# Editing a minibinder against a Pam3 gp18 domain protein

The target is a Pasteurellaceae protein containing a cyanophage baseplate Pam3 plug gp18 domain.

Target sequence: MFTIQLANKNDFITEVNFDDEVFFLHFSWNDTLSFWTLAIENAYNDELASNIVLLPNRPLIEPIRREALPLGELIIVREDNQQIIGRDDFVSGQATLIYIEVDDELPFFA

Starting binder, 67 residues: NFFPATAAAAREFLVERVAEKLGMSEEEFEKTPFFRKQADKIKENGIKLGSNQLYVVIYTRLERFLQ

Folding the sequences together gives this model.
């Protein structure tokens, strides 16, 4: 798994490589309602998902899972007990966006 | 529209769900090669997590295999 760095901007697109496939993540801060949104595009700029509200401690992809989306999972974690993500919380390091890639090795519990 | 959840509440839900599906307690899961491998990946990436967040991340990974 690895972290995704967000820019210190209200609206930006970042290129990511998820499980050897290129995606574009479009982050937008809604200044009026005070929340972040995410849209996901494939390498051809086709929109795969939009208006994903960024909230901590829950899977972001699984509730909207479809075949074209990244096969792994996106999750945001915080060290504190806050249930929202403020404008500066990624840049400050108070919130961290993590991609959990698909692992080809099966779980071994014994 | 999801209610925000604390890491503690998310951990409790995930621990209970895995116990139901696998019959494995939290203490047993902590000793598995799977848990140790995931914890090592988090450390290698320099990801700083509290106890509840660590479990949320690792259990989220496990849930993908259980579906």
């Amino acid at each position: 798994m690895f972290t995704i760095q967000l820019a210190n901007k209200n609206d930006f697109i970042t290129e990511v490589n998820f499980d050897d496939e290129v995606f574009f993540l479009h982050f937008s801060w809604n200044d009026t309602l005070s929340f972040w949104t995410l849209a996901i595009e494939n390498a051809y700029n086709d929109e795969l998902a939009s208006n994903i509200v960024l909230l901590p401690n829950r899977p972001l992809i699984e509730p909207i899972r479809r075949e074209a989306l990244p096969l792994g999972e996106l999750i945001i974690v915080r060290e504190d007990n806050q249930q929202i993500i403020g404008r500066d919380d990624f840049v400050s390091g108070q919130a961290t966006l993590i991609y959990i890639e698909v692992d080809d090795e099966l779980p071994f519990f014994a | 529209n999801f209610f925000p959840a604390t890491a503690a509440a998310a951990r409790e839900f995930l621990v209970e769900r895995v116990a139901e599906k696998l019959g494995m307690s939290e203490e047993e899961f902590e000793k598995t090669p799977f848990f140790r491998k995931q914890a090592d990946k988090i450390k290698e990436n320099g990801i700083k997590l509290g106890s509840n967040q660590l479990y949320v991340v690792i259990y989220t990974r496990l849930e993908r295999f259980l579906q």

The target's site combines a nonpolar patch (M1, V77, I98, I100), a polar loop (R78 to Q83) and an acidic tail ending in F108, F109 and A110.

All structures and binding outcomes here are computed, and none has been measured. Each design edits the reference, the best binder so far, and its edits carry forward only if predicted binding improves.

## Design 1: F34M/K37A/Q53R

Binder F34 rests on target P107 and F109, K37 pairs with target E105, and Q53 lies along target V77 to E79. What is the binding outcome of F34M/K37A/Q53R?

Prediction: A large reduction. No reliable pose emerges, but lost aromatic packing and charge pairing may contribute.

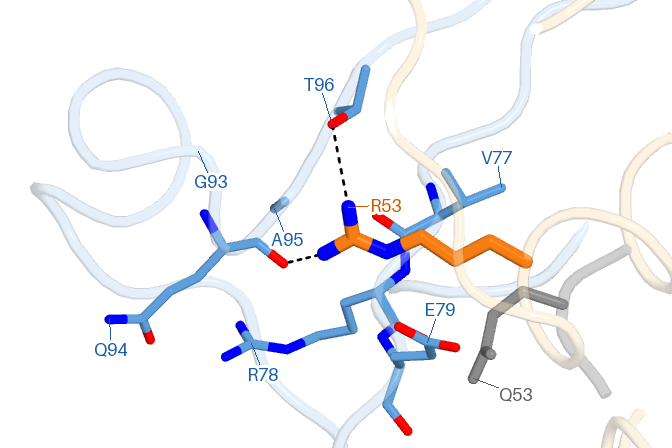
Q53R near target V77, R78 and E79, with the old side chain gray, the new one orange and target residues blue. Only one of the repeated predictions is pictured each time, with dashes for its possible hydrogen bonds; the description keeps to bonds found in a majority of the models.

## Design 2: T6Y/I47W/L49P

Binder T6 meets target Q83, I47 meets target M1 and T3, and L49 grazes target V77. True or false: T6Y/I47W/L49P changes binding very little.

Prediction: False; binding deteriorates. Placement is uncertain, though bulky rings and a rigid proline could distort the binder's loops.

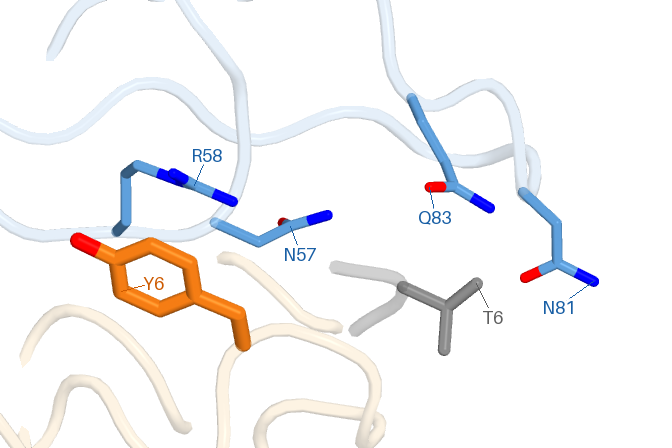
T6Y, overlaid on the reference pose, near target N81 and Q83.

## Design 3: F29S/F65L

Binder F29 contacts target F109, and F65 contacts target L106 and P107. Does binding get worse or better with F29S/F65L?

Prediction: Much worse, most likely. The new contacts are unresolved; serine may leave a gap in the binder's own packing.

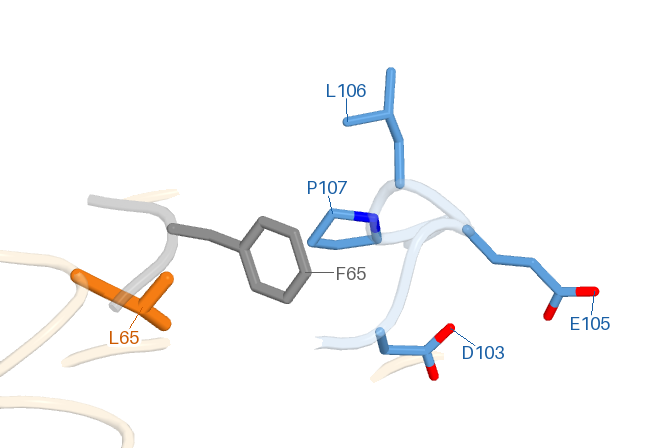
F65L, overlaid on the reference pose, near target L106 and P107.

## Design 4: A5H/K37M/I42R

Binder A5 brushes target P56, N57 and Q83, K37 pairs with target E105, and I42 touches target M1. Would A5H/K37M/I42R strengthen the grip?

Prediction: No, it weakens greatly. The binder finds no clear position, perhaps because charged arginine suits the target's methionine poorly.

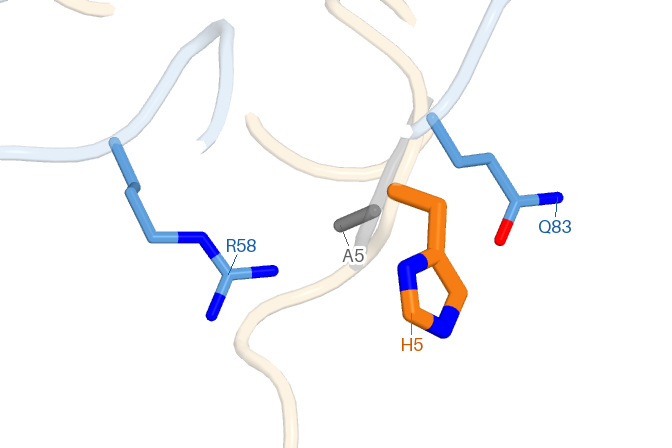
A5H near target R58 and Q83.

## Design 5: F3Y/Q53M

Binder F3 skims target R58, while Q53 hydrogen-bonds to the backbone of target R78. Would an F3Y/Q53M variant lose grip?

Prediction: Yes, its grip would loosen. The pose is doubtful, but methionine's side chain probably cannot replace that hydrogen bond.

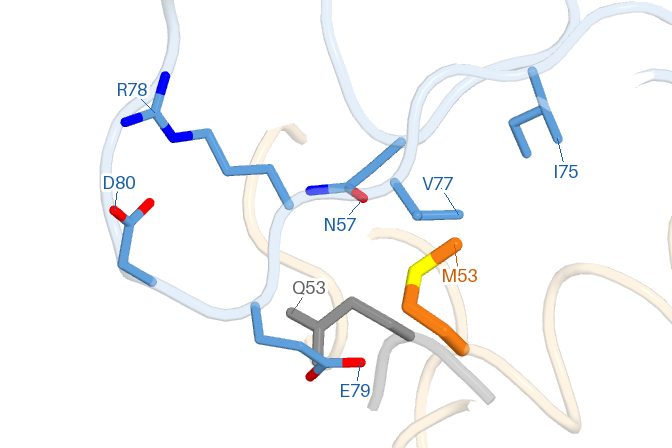
Q53M near target V77, R78 and E79.

## Design 6: F3V/L49E

Binder F3 and L49 lightly touch target R58 and V77, respectively. Does F3V/L49E weaken or strengthen binding?

Prediction: It weakens binding. Without a dependable pose, one guess is that glutamate is costly beside the nonpolar patch.

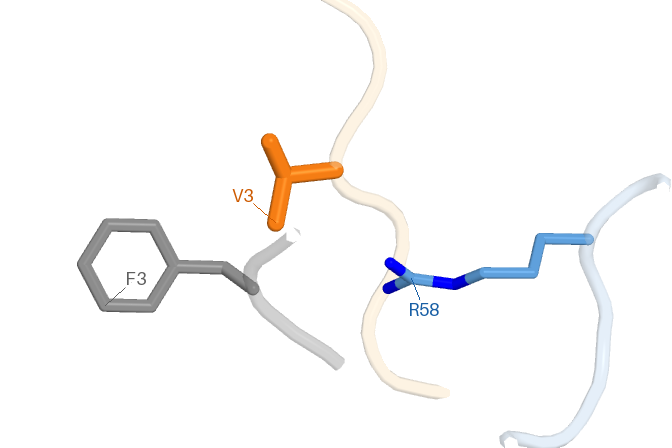
F3V, overlaid on the reference pose, near target R58.

## Design 7: A10S/Q38N/R64H

Binder A10 grazes target N57, and Q38 grazes target M1 and D103. Binder R64 forms a salt bridge with target E62 and hydrogen-bonds to target L71's backbone. What is the outcome of A10S/Q38N/R64H?

Prediction: A large reduction in binding. The geometry is unclear, but histidine, shorter and mostly neutral, probably loses the salt bridge.

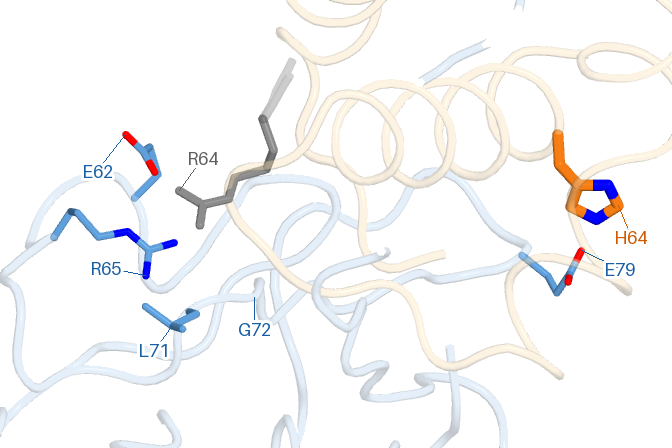
R64H, overlaid on the reference pose, near target E62, R65 and L71.

## Design 8: T32D/I47N/R61Y

Binder T32 touches target F109, and I47 touches target M1 and T3. Binder R61 runs along target I100 to D103, pairing with the aspartate. True or false: T32D/I47N/R61Y hardly alters binding.

Prediction: False; binding deteriorates sharply. No convincing complex forms, possibly because polar groups replace nonpolar packing.

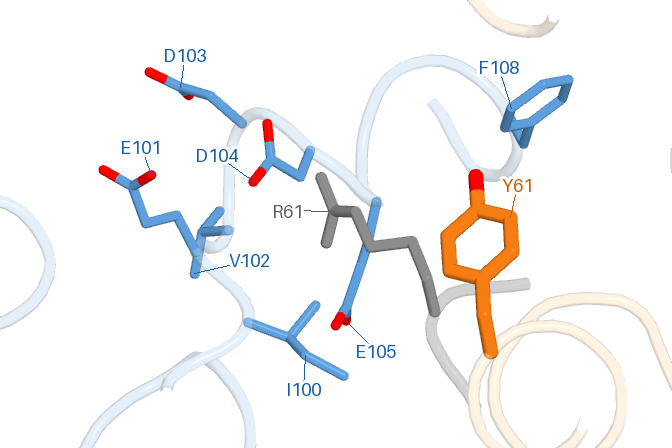
R61Y near target I100, E101 and D103.

## Design 9: F3L/K37D/K48G

Binder F3 and K48 brush target R58 and E79, respectively, and binder K37 pairs with target E105. Is binding worse or better with F3L/K37D/K48G?

Prediction: Worse, most likely. Contacts cannot be assigned, but the acidic tail may repel aspartate.

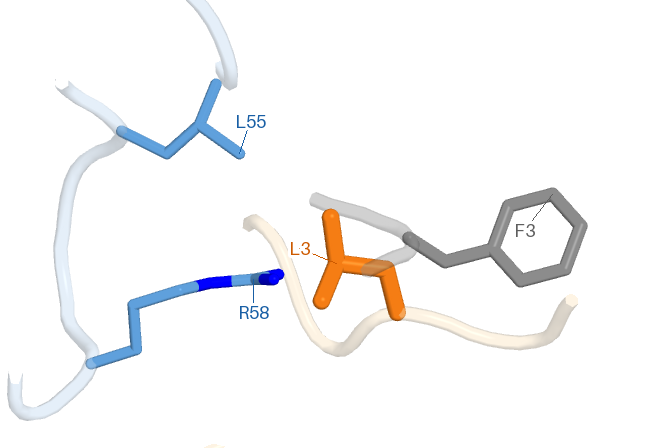
F3L, overlaid on the reference pose, near target L55 and R58.

## Design 10: T32V/L49R/R64E

Binder T32 meets target F109, L49 skims target V77, and R64 pairs with target E62. Would T32V/L49R/R64E strengthen the grip?

Prediction: No, it weakens severely. The pose is unreliable, though reversing the charge at binder position 64 plausibly turns attraction into repulsion.

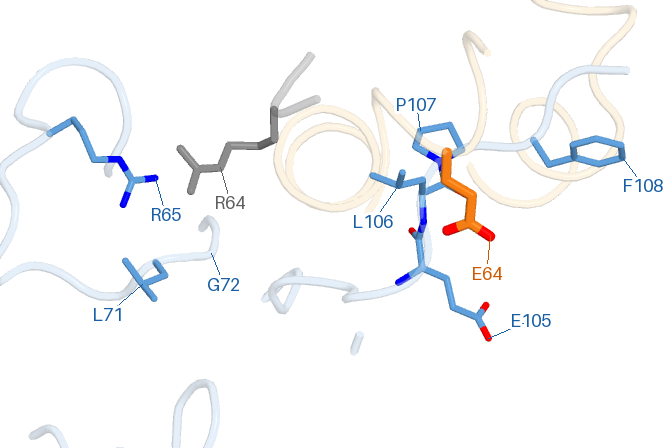
R64E, overlaid on the reference pose, near target R65, L71 and E105.

## Design 11: T6S/Q53E

Binder T6 rests on target Q83. Binder Q53 lies along target V77 to E79, hydrogen-bonding to the R78 backbone. Would a T6S/Q53E variant lose grip?

Prediction: No, its grip would tighten, and it becomes the reference. Binder S6 now touches target N81. Binder E53 keeps glutamine's contacts and adds hydrogen bonding with target E79. Elsewhere, binder P33, L49 and N52 engage target A110, I98 and E79, respectively.

Glutamate readily accepts hydrogen bonds from backbone amides, which may outweigh the like charge on target E79. Neither edit is tested alone, so the credit cannot be divided.

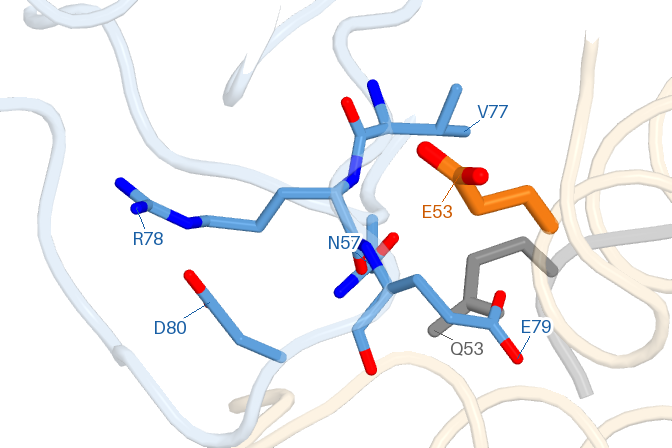
Q53E near target V77, R78 and E79.

## Design 12: P4Y/V56M

Binder P4 grazes target N57 and R58, while V56 sits against target V77. Does P4Y/V56M weaken or strengthen binding?

Prediction: It weakens binding greatly. No trustworthy pose results; the larger side chains may crowd the interface.

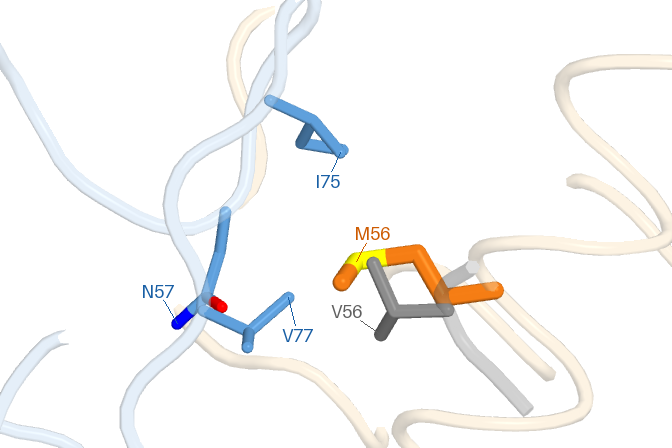
V56M near target I75 and V77.

## Design 13: F29Y/R61V/F65A

Binder F29 contacts target F109, and F65 contacts target L106 and P107. Binder R61 touches target I100 and forms salt bridges with target E101 and D103. What is the binding outcome of F29Y/R61V/F65A?

Prediction: An improvement, and these edits join the reference. Binder V61 nestles against target I100 and E105, A65 meets target F108 and F109, and Y29 has no lasting contact. Binder F34 gains target F108, and Q38 hydrogen-bonds to target D104's backbone, while binder M24 and T32 release target F109.

The smaller side chains may let the target's tail settle differently, repaying the lost salt bridges.

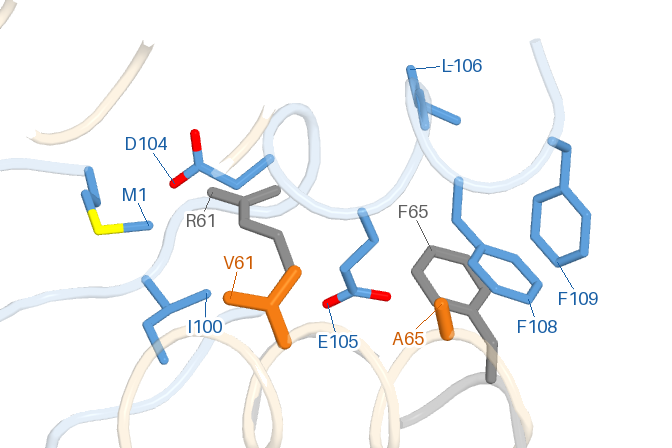
R61V/F65A near target I100, E105, F108 and F109.

## Design 14: F2P/E16R/G50S

Binder F2 and E16 have no persistent target contact, and G50 only brushes target E79. True or false: F2P/E16R/G50S changes binding very little.

Prediction: False; binding improves, making this the reference. Binder S50 hydrogen-bonds to target E79, while binder P2 and R16 remain unengaged. Binder A7 gains a backbone hydrogen bond with target R78, though the backbones of binder N52 and E53 lose theirs to target E79.

Serine's hydroxyl is a plausible contributor, but the other edits could act through loop shape or overall charge.

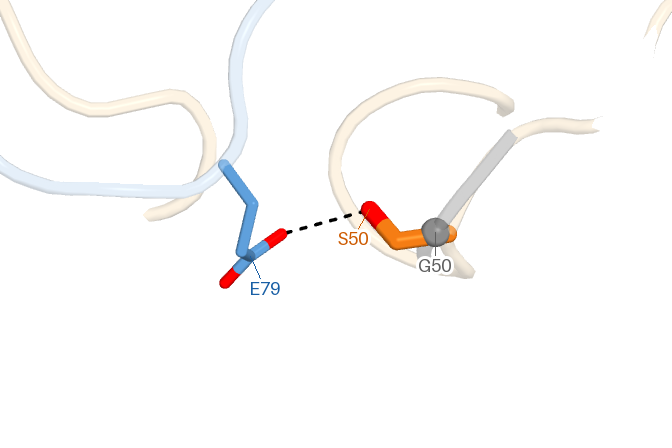
G50S near target E79.

## Design 15: I47L/E53Q

Binder I47 covers target M1, F2 and T3, and E53 hydrogen-bonds to the backbone of target R78 and E79. Does binding get worse or better with I47L/E53Q?

Prediction: Far worse, most likely. Binder L47 trades target F2 for I98, and Q53 lets go of target E79. Binder A7, L49 and R64 lose contacts with target R78, I98 and E73, respectively. Together, these conservative edits seem to unsettle much of the interface.

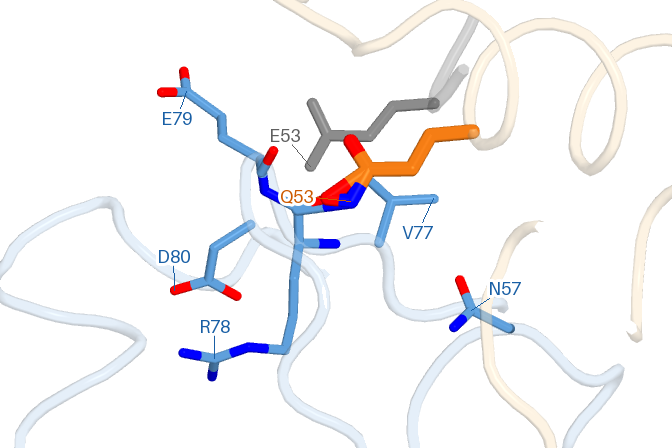
E53Q near target V77, R78 and E79.

## Design 16: N52K/V61N/Q67N

Binder N52 hydrogen-bonds to target E79, V61 lies against target I100 and F108, and Q67 skims target E62. Would N52K/V61N/Q67N strengthen the grip?

Prediction: No, it weakens drastically. Placement is uncertain, but polar asparagine probably fits poorly between valine's nonpolar partners.

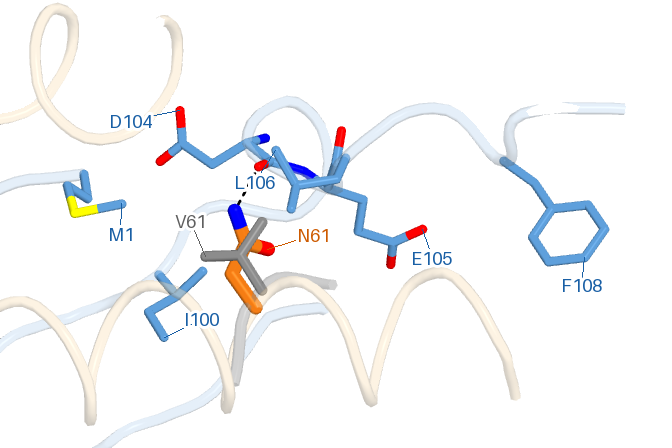
V61N near target I100 and F108.

## Design 17: A10G/Y29H

Binder A10 rests on target N57, and Y29 grazes target F108. Would an A10G/Y29H variant lose grip?

Prediction: Yes, its grip would loosen greatly. Neither new residue holds a target contact. Binder F34 shifts from target F109 to P107, Q38 loses target F108, and R64 loses target E73. Glycine may destabilize its helix, and histidine may disturb the packing that supports the target's tail.

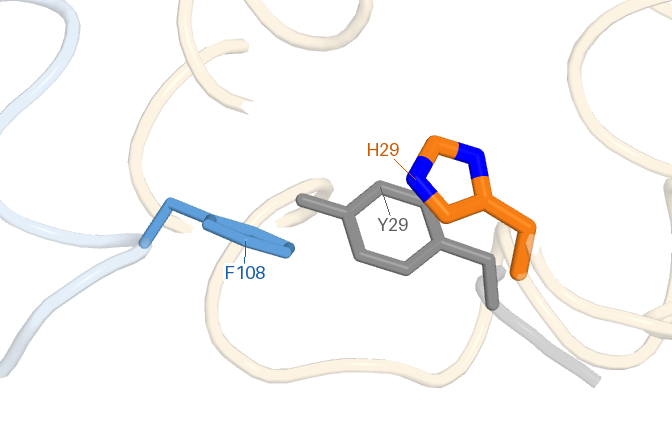
Y29H near target F108.

## What this target wants

Design 14 is the best overall, with predicted binding far better than at the start. It carries F2P/T6S/E16R/F29Y/G50S/Q53E/R61V/F65A.

Final sequence: NPFPASAAAAREFLVRRVAEKLGMSEEEYEKTPFFRKQADKIKENGIKLSSNELYVVIYTVLERALQ

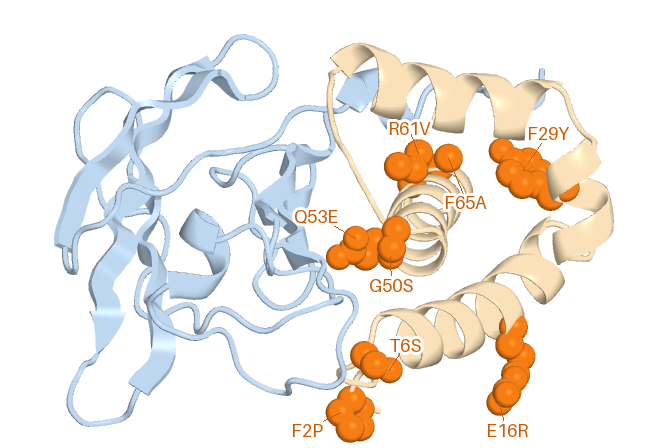
The final complex, with the target pale blue, the binder pale orange and side chains that differ from the start as orange spheres.

The predictions favor compact nonpolar side chains on the target's nonpolar patch: binder I42, I47 and V57 on target M1, L49 on target I98, V56 on target V77, and V61 on target I100. At the target's R78 and E79, they favor hydrogen bonding from binder S50, N52 and E53. Along the tail, they favor aromatic binder F34 against target F108 and F109, with small binder A65 nearby. Positively charged binder K41 and R64 pair with the target's acidic residues.

The predictions argue against charged or polar groups on the nonpolar patch, extra bulk at binder position 56, glycine at 10, and replacing binder I47, E53 or R64. Because every design combines edits, these preferences for single positions remain inferences.